# Design review: a minibinder for ribosomal protein bL9

The target was the bacterial large ribosomal subunit protein bL9.

Target sequence: MKVILNQDVKGQGKKGQLVEVSDGYARNFLLPRKLAVEANADNVNKMKLEEKAKKAREAAEKAEAEAIAEQLKGCTVKIYAKSGSGGRLFGAVTSKEIAECLKAQYGLDVAKSKIVQEEPIKSFGTYDLKCKLGYEVAGNLHVVVAEEK

Starting binder sequence: SGEEEEMAEAIREFIEEMREILRRLSRVIRTLLNLFDLSGNAMRLAGKYISIYAEFKKFLIEAERELREREQ

This is the structural model for those sequences.
Amino acid sequence: MKVILNQDVKGQGKKGQLVEVSDGYARNFLLPRKLAVEANADNVNKMKLEEKAKKAREAAEKAEAEAIAEQLKGCTVKIYAKSGSGGRLFGAVTSKEIAECLKAQYGLDVAKSKIVQEEPIKSFGTYDLKCKLGYEVAGNLHVVVAEEK
Amino acid sequence: SGEEEEMAEAIREFIEEMREILRRLSRVIRTLLNLFDLSGNAMRLAGKYISIYAEFKKFLIEAERELREREQ
């Protein structure tokens, strides 16, 4: 019996795959548990529509990430901070603050979790940070940390 | 008729999602075209997604035709 898997099934295949299994295995295990559906003409057509929709959705998401990466090339995020002792910042600049400033100054929505920052910024200066935007898309984020007047 | 209604519903859901995806791609293409002075890469990406948009538009048109045929 040919079936379309509704989820990954160990030893049979991945979600959405068309596989051939024994009739007993399908009728007594896969179908009753809704782990698969019969591979009739309508179910095959629905599977193809869902596959096309998934590919289209992923392409749009990647397109949006690539557009953000290009927009970041024209952005310089300016952060003004107070001086602490020894010429260092009174606090630190984190990915949260950078994301908030990027939204405020350029209207770009880049979640703080996508901004690569191994340690908080603790000094005035200019910084080039990497953004992992998904779908193997990387962006460069330019940040200037200057003293508050 | 239950199977026909269920399949028609699946096509309608696909059409609705494809329309939204095409709107998202249109916004991206416009954004990239507005950046053409900044980067040749933006122009290359705009061309790429214009081609992908055309492909997904064909999927939408085919689905709309199939739905009309089922509802005749």
């Amino acid at each position: 019996m040919k079936v379309i898997l509704n989820q990954d099934v160990k030893g049979q295949g991945k979600k959405g795959q068309l596989v051939e299994v024994s009739d007993g295995y399908a009728r007594n295990f896969l179908l009753p548990r809704k782990l698969a559906v019969e591979a009739n003409a309508d179910n095959v057509n629905k599977m193809k529509l869902e596959e096309k929709a998934k590919k289209a959705r992923e392409a749009a998401e990647k397109a949006e990430a690539e557009a953000i990466a290009e927009q970041l090339k024209g952005c310089t995020v300016k952060i003004y901070a107070k001086s602490g002792s020894g010429g260092r910042l009174f606090g630190a600049v984190t990915s949260k603050e950078i994301a908030e400033c990027l939204k405020a100054q350029y209207g770009l929505d880049v979640a703080k979790s996508k901004i690569v920052q191994e340690e908080p910024i603790k000094s005035f200066g200019t910084y080039d940070l990497k953004c992992k935007l998904g779908y193997e898309v990387a962006g460069n984020l330019h940040v200037v940390v200057a003293e508050e007047k | 008729s239950g199977e026909e209604e269920e399949m028609a519903e699946a096509i309608r859901e696909f059409i609705e999602e494809m329309r939204e995806i095409l709107r998202r791609l249109s916004r991206v293409i416009r954004t990239l075209l507005n950046l053409f002075d900044l980067s040749g890469n933006a122009m290359r990406l705009a061309g790429k997604y214009i081609s992908i948009y055309a492909e997904f538009k064909k999927f939408l048109i085919e689905a709309e035709r199939e739905l009309r045929e089922r509802e005749q």

All structures and binding outcomes here are computed predictions, with no affinity measurements behind them.

## Trial 1: L35N

Leu35, in the binder's first helix, packed against target Glu70. Replacing it with asparagine was strongly disfavored by the calculation. The variant had no reliable pose, so its contacts could not be read. A short polar side chain may have been a poor cover for the hydrocarbon stem of the glutamate.

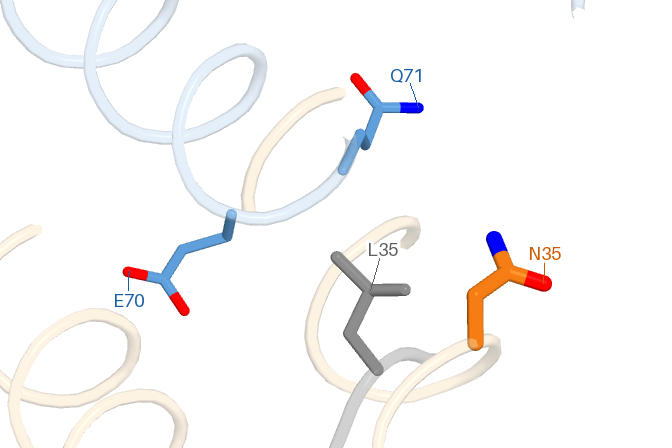
L35N overlaid on the earlier design's pose, with the old side chain gray, the new one orange, and target Glu70 and Gln71 blue. Dashes in these pictures mark polar contacts in a single prediction; the text follows the consensus of the predictions, so the two can differ.

## Trial 2: L35Q/I61R

Binder Leu35, the residue against target Glu70, became glutamine, while Ile61, in the second helix and without a consistent target contact, became arginine. The pair came out far behind in the prediction. Again the binding pose was uncertain. Losing the leucine was a plausible cause in both trials, although Arg61 could have contributed here.

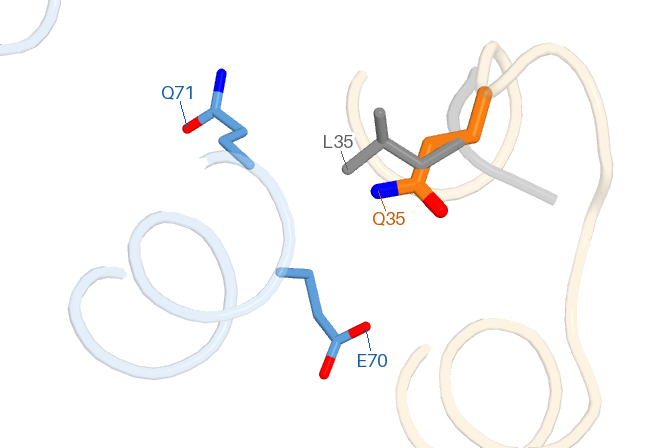
L35Q overlaid on the earlier design's pose, beside target Glu70 and Gln71.

## Trial 3: E17Q/R24K

On the binder's first helix, Glu17 formed a salt bridge with target Arg57, while Arg24 lay against target Ala60 and paired with Glu64. Changing them to glutamine and lysine was expected to hurt binding.

The neutral Gln17 only grazed target Ala53 and Arg57. Lys24 kept the salt bridge and packed on Glu64 but left Ala60, and binder Leu32 lost target Glu70. Either substitution could have been responsible.

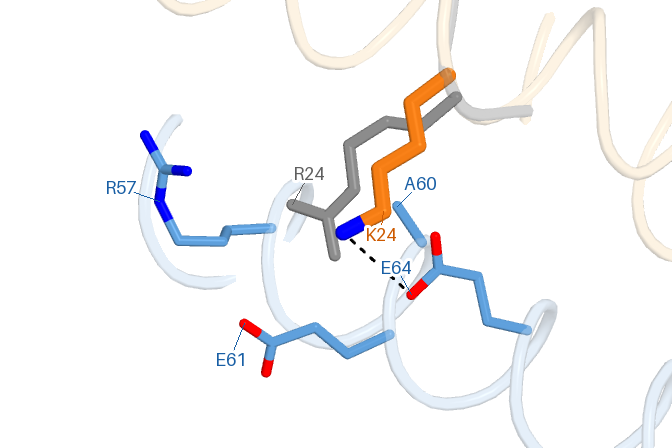
R24K with target Arg57, Ala60, Glu61 and Glu64.

## Trial 4: F59M

Phe59, in the binder's second helix, rested against target Lys52. Methionine in its place came out ahead in the prediction, and this design became the baseline.

Met59 also packed on Lys52. Elsewhere, binder Arg24 gained packing on target Glu64, while binder Glu6 stopped packing on target Lys46. A flexible chain may have fitted along the lysine more easily than a rigid ring, though the contacts gave no clear explanation.

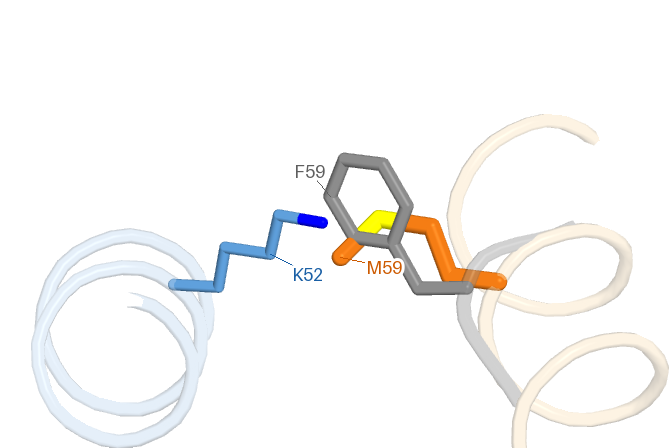
F59M beside target Lys52.

## Trial 5: M7L

Near the start of the binder's first helix, Met7 lay across target Asn45, Lys46 and Leu49. Substituting leucine was expected to hurt binding considerably. Leu7 lost those partners and packed on target Asp42 instead. Although similarly hydrophobic, leucine is shorter and branched, and probably could not follow the same surface.

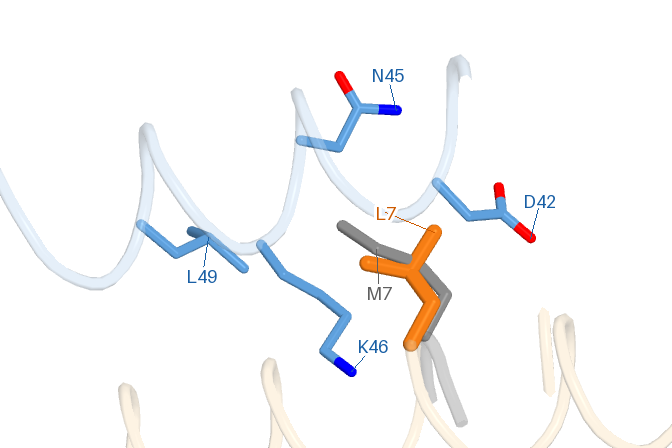
M7L among target Asp42, Asn45, Lys46 and Leu49.

## Trial 6: F14Y/I21V

Both substitutions fell in the binder's first helix, where Phe14 covered target Leu49, Lys52 and Ala53, and Ile21 met target Ala56 and Arg57. The calculation favored the pair, which joined F59M in the baseline.

Tyr14 and Val21 kept their predecessors' partners. Binder Glu17 gained packing on target Ala53, and binder Ala10 lost target Lys46. The helix may have settled differently with an added hydroxyl and a smaller side chain, but neither substitution could be credited individually.

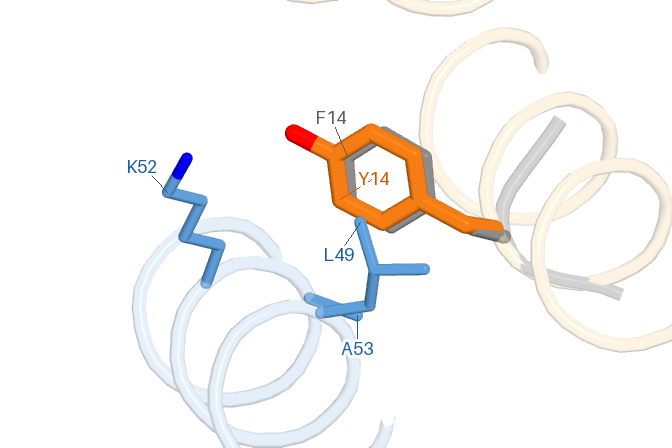
F14Y against target Leu49, Lys52 and Ala53.

## Trial 7: A42M

Ala42, in the binder's second helix, made only marginal contact with target Glu70. Enlarging it to methionine left the design far behind the baseline in the prediction.

Met42 did pack on Glu70, but binder Leu35 lost its packing on that residue and binder Ser39 lost its hydrogen bond to it. The added bulk apparently crowded an already occupied site.

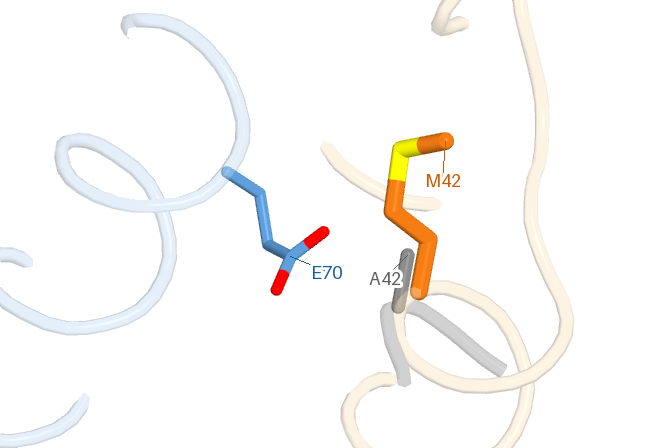
A42M next to target Glu70.

## Trial 8: R24A

Binder Arg24 packed on target Ala60 and Glu64 and formed a salt bridge with the latter. The calculation heavily disfavored cutting it back to alanine.

Ala24 scarcely reached either residue, and the neighboring salt bridge between binder Glu17 and target Arg57 also disappeared. This single substitution suggested that the position needed a side chain large enough to cover the surface and bond with Glu64.

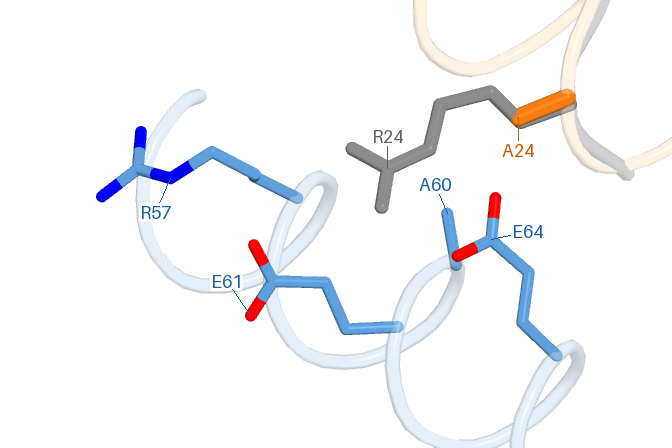
R24A with target Arg57, Ala60, Glu61 and Glu64.

## Trial 9: S39N

Ser39, in the loop between the binder's helices, hydrogen-bonded to target Glu70. With asparagine there, the prediction was essentially unchanged, and the baseline kept serine. Asn39 gave up the bond and merely brushed target Lys73. That bond therefore seemed dispensable, perhaps because other binder residues still held Glu70.

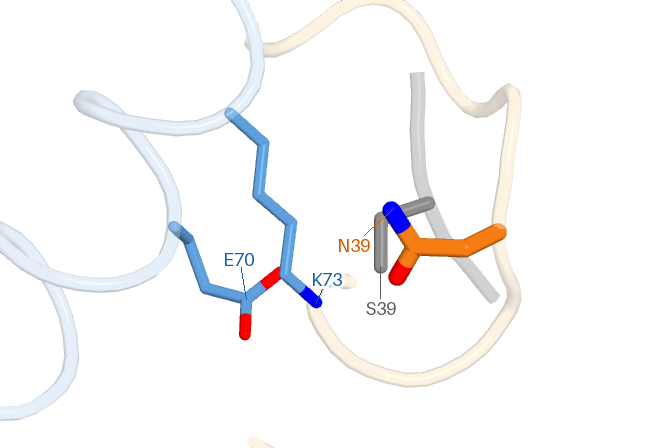
S39N near target Glu70 and Lys73.

## Trial 10: M59E

Binder Met59, which packed on target Lys52, was changed to glutamate. The variant came out level in the prediction and was not adopted. Glu59 hardly touched Lys52 and formed no salt bridge despite its opposite charge. Close packing here was apparently optional, at least with another flexible side chain.

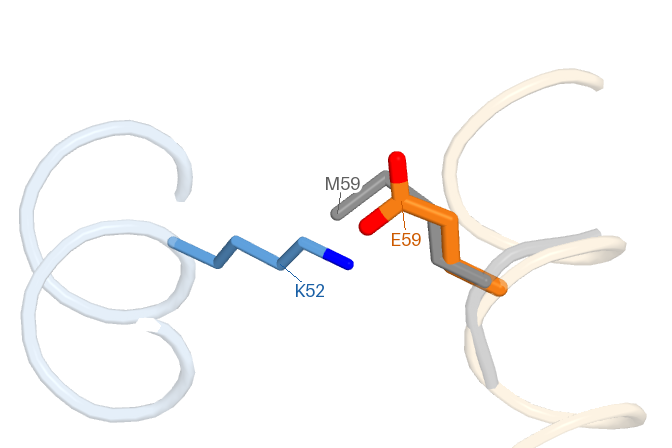
M59E beside target Lys52.

## Trial 11: R24W/Y49K

Binder Arg24 covered target Ala60 and paired with Glu64, while Tyr49, in the binder's second helix, packed on target Ala63 and Glu66 and hydrogen-bonded to Glu66. Introducing tryptophan and lysine was expected neither to help nor to hurt, so the baseline stood.

Trp24 spread over target Ala60, Glu61 and Glu64, with a hydrogen bond to Glu64. Lys49 packed on Ala63 and took over the Glu66 salt bridge from binder Lys48, which also moved away from the like charge of target Lys62. Binder Ala10 regained target Lys46. Both glutamates still had polar partners, which may explain the tolerance, although opposing effects could have canceled.

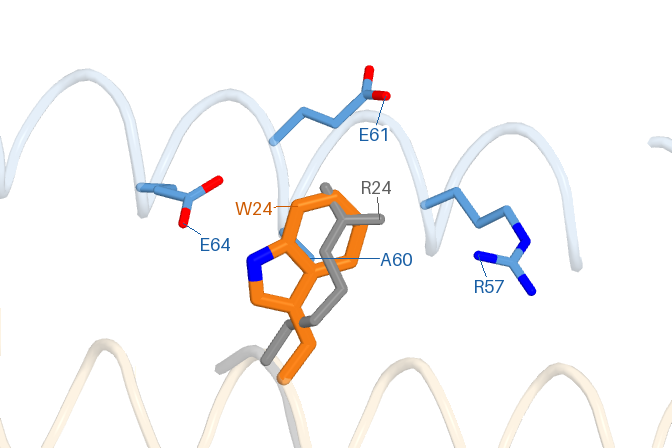
R24W over target Arg57, Ala60, Glu61 and Glu64.

## Trial 12: Y49F/F56Y

In the binder's second helix, Tyr49 lay on target Ala63 and hydrogen-bonded to Glu66, and Phe56 covered target Ala56 and Ala59. Exchanging their ring types was strongly disfavored by the calculation.

Both rings kept their packing partners, but Phe49 could not make the hydrogen bond. Binder Leu35 lost a contact with target Gln71, and binder Lys48 moved away from target Lys62. The missing bond was a plausible cause, but so was the new hydroxyl on Tyr56.

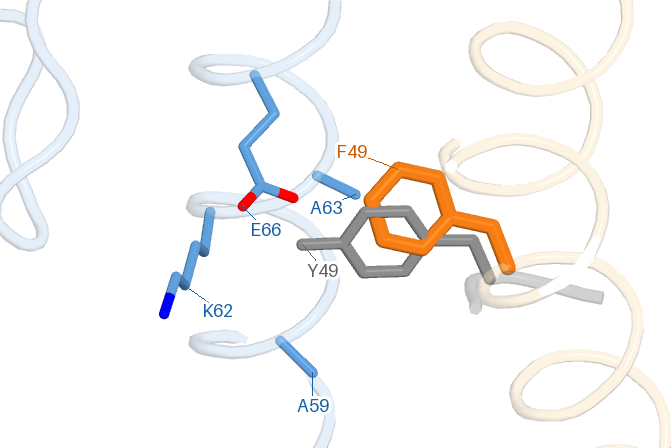
Y49F with target Ala59, Lys62, Ala63 and Glu66.

## Trial 13: E6A

Glu6, early in the binder's first helix, formed a salt bridge with target Lys46. Alanine made little difference to predicted binding and was not carried forward. Ala6 only skimmed the lysine, while binder Ala10 packed on it again. A salt bridge at the edge of the interface probably contributed little, or the recovered packing offset its loss.

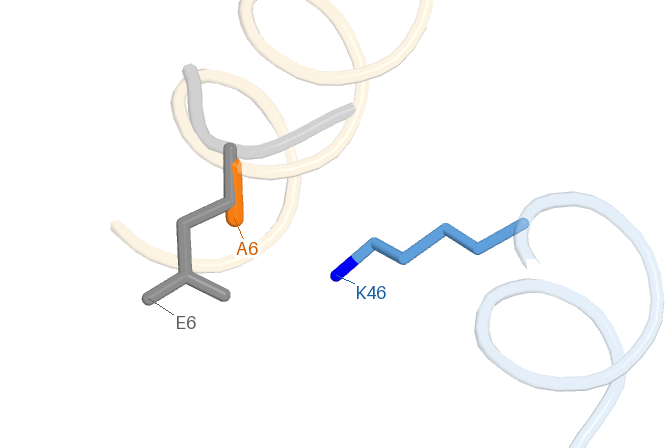
E6A beside target Lys46.

## Trial 14: R24K/L25F

Binder Arg24 and Leu25 both packed on target Ala60, with the arginine also covering and pairing with Glu64. Lysine and phenylalanine at these positions came out behind in the prediction by a wide margin.

Lys24 kept the packing but lost the salt bridge, while Phe25 extended over target Ala59, Ala60 and Ala63. On the second helix, binder Lys48 lost its salt bridge to target Glu66 and its proximity to Lys62, and binder Tyr49 stopped packing on Glu66. The ring may have wedged that helix away, though the lysine could share the blame.

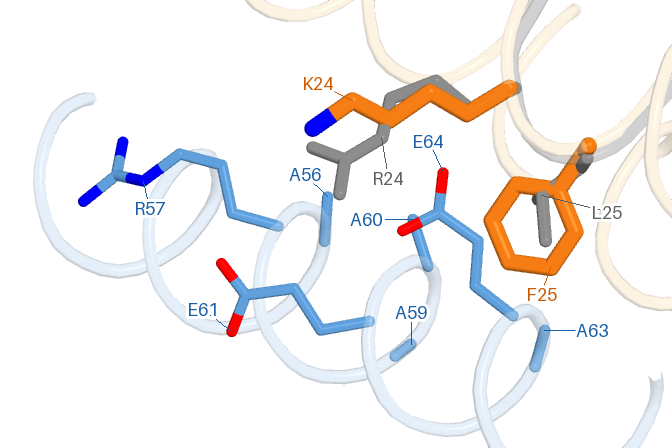
R24K/L25F with target residues including Ala59, Ala60, Ala63 and Glu64.

## Trial 15: M59I

Binder Met59, resting on target Lys52, became isoleucine. This was expected to hurt binding. Ile59 held no lasting contact with the target, but lost packing alone was a weak explanation, since glutamate had been tolerated with very little. Isoleucine's branching next to the backbone may have suited this helical position less well.

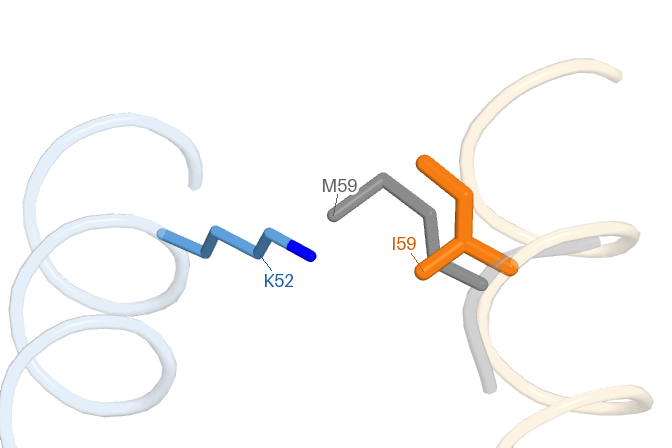
M59I near target Lys52.

## Trial 16: E3D/F56E

Binder Glu3 sat near the like charge of target Asp42, and binder Phe56 covered target Ala56 and Ala59. With aspartate and glutamate substituted, the calculation showed no clear preference, and the baseline was retained.

Asp3 remained close to Asp42, while Glu56 packed only on Ala56. The aromatic ring thus appeared unnecessary in this combination, though the contacts did not explain why a charge was tolerated beside alanine.

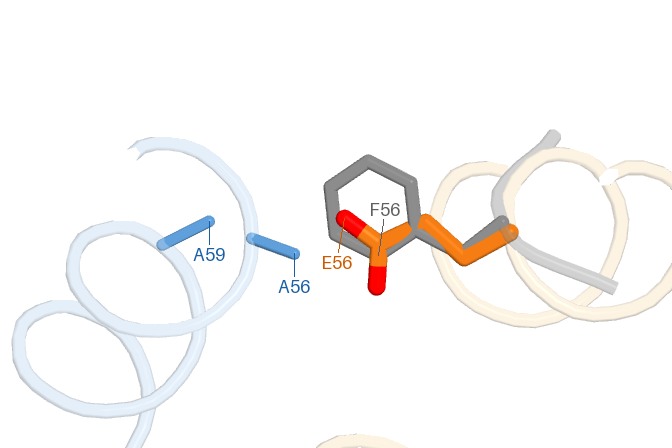
F56E against target Ala56 and Ala59.

## Trial 17: Y14L

Binder Tyr14 spanned target Leu49, Lys52 and Ala53. Replacing it with leucine was expected to hurt binding substantially. Leu14 reached only Ala53, and binder Val21 lost its packing on target Arg57. Phenylalanine and tyrosine had both covered the whole patch, suggesting that it needed the breadth of an aromatic ring.

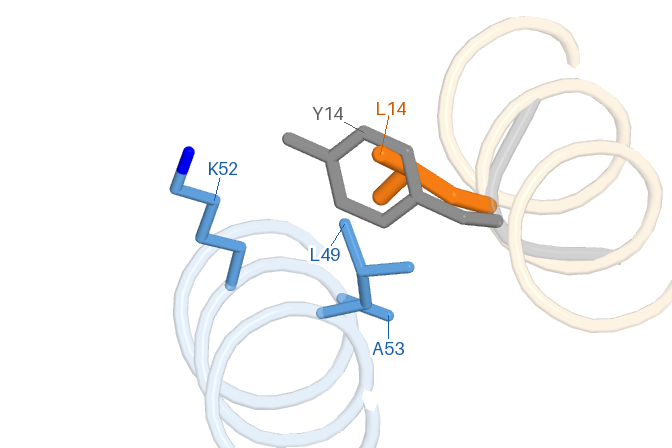
Y14L with target Leu49, Lys52 and Ala53.

## Trial 18: S39T/N41H

Binder Ser39, in the loop, and Asn41, in the second helix, both hydrogen-bonded to target Glu70, and Asn41 also packed against it. The change to threonine and histidine fell far behind in the prediction.

Thr39 made only glancing contact with Glu70. His41 kept a hydrogen bond but lost the packing, and binder Leu35 also came off Glu70. Because the serine's bond had been dispensable in S39N, disturbed packing seemed the likelier cause, though it could not be assigned to either substitution.

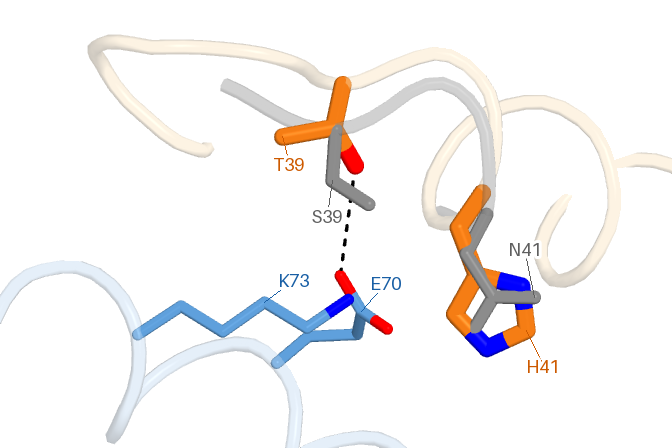
S39T/N41H near target Glu70 and Lys73.

## The resulting design

The best design carried F14Y/I21V/F59M. It came out far ahead of the starting binder in the prediction, with a confidently modelled interface.

Final binder sequence: SGEEEEMAEAIREYIEEMREVLRRLSRVIRTLLNLFDLSGNAMRLAGKYISIYAEFKKMLIEAERELREREQ

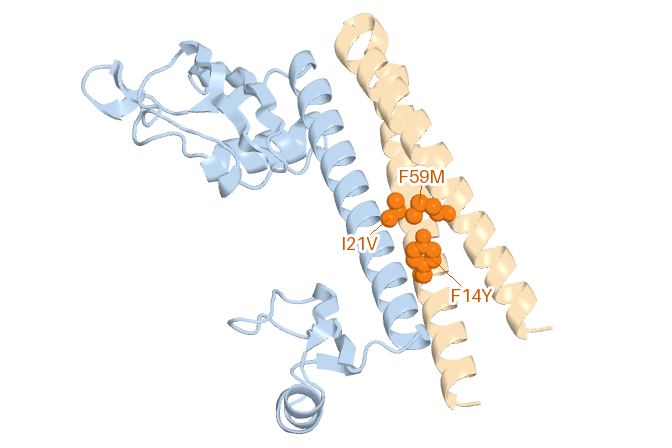
The whole final complex, with the target pale blue, the binder pale orange and the side chains that differ from the start as orange spheres.

## What the predictions favored against bL9

The modelled site was a long helical face, with alanines along its middle and charged residues on its flanks. On the binder's first helix, the predictions favored methionine at 7 for the patch around target Asn45 and Lys46, an aromatic ring at 14 across target Leu49, Lys52 and Ala53, and leucine at 35 against target Glu70. Aliphatic binder residues Val21 and Leu25 covered the central alanines, as did Met18, Val28 and Leu32, which were never varied.

The target's glutamates appeared to need both packing and a polar partner. Arginine at binder position 24 and tyrosine at 49 served Glu64 and Glu66, with tryptophan and lysine a comparable alternative when introduced together. Around target Glu70, the predictions favored keeping binder Ala42 small and retaining the Ser39/Asn41 pair, although Ser39 alone could become asparagine. Binder position 59 preferred flexible methionine or glutamate, and the salt bridge from binder Glu6 was optional.

The binder substitutions to avoid, on these predictions, were leucine at 7 or 14, alanine at 24, polar residues at 35, bulk at 42 and isoleucine at 59. Lysine at 24 was disfavored in both pairings tried, and Y49F/F56Y was disfavored as a pair. Added bulk was a poor trade when its new contacts displaced existing ones around target Glu66 or Glu70.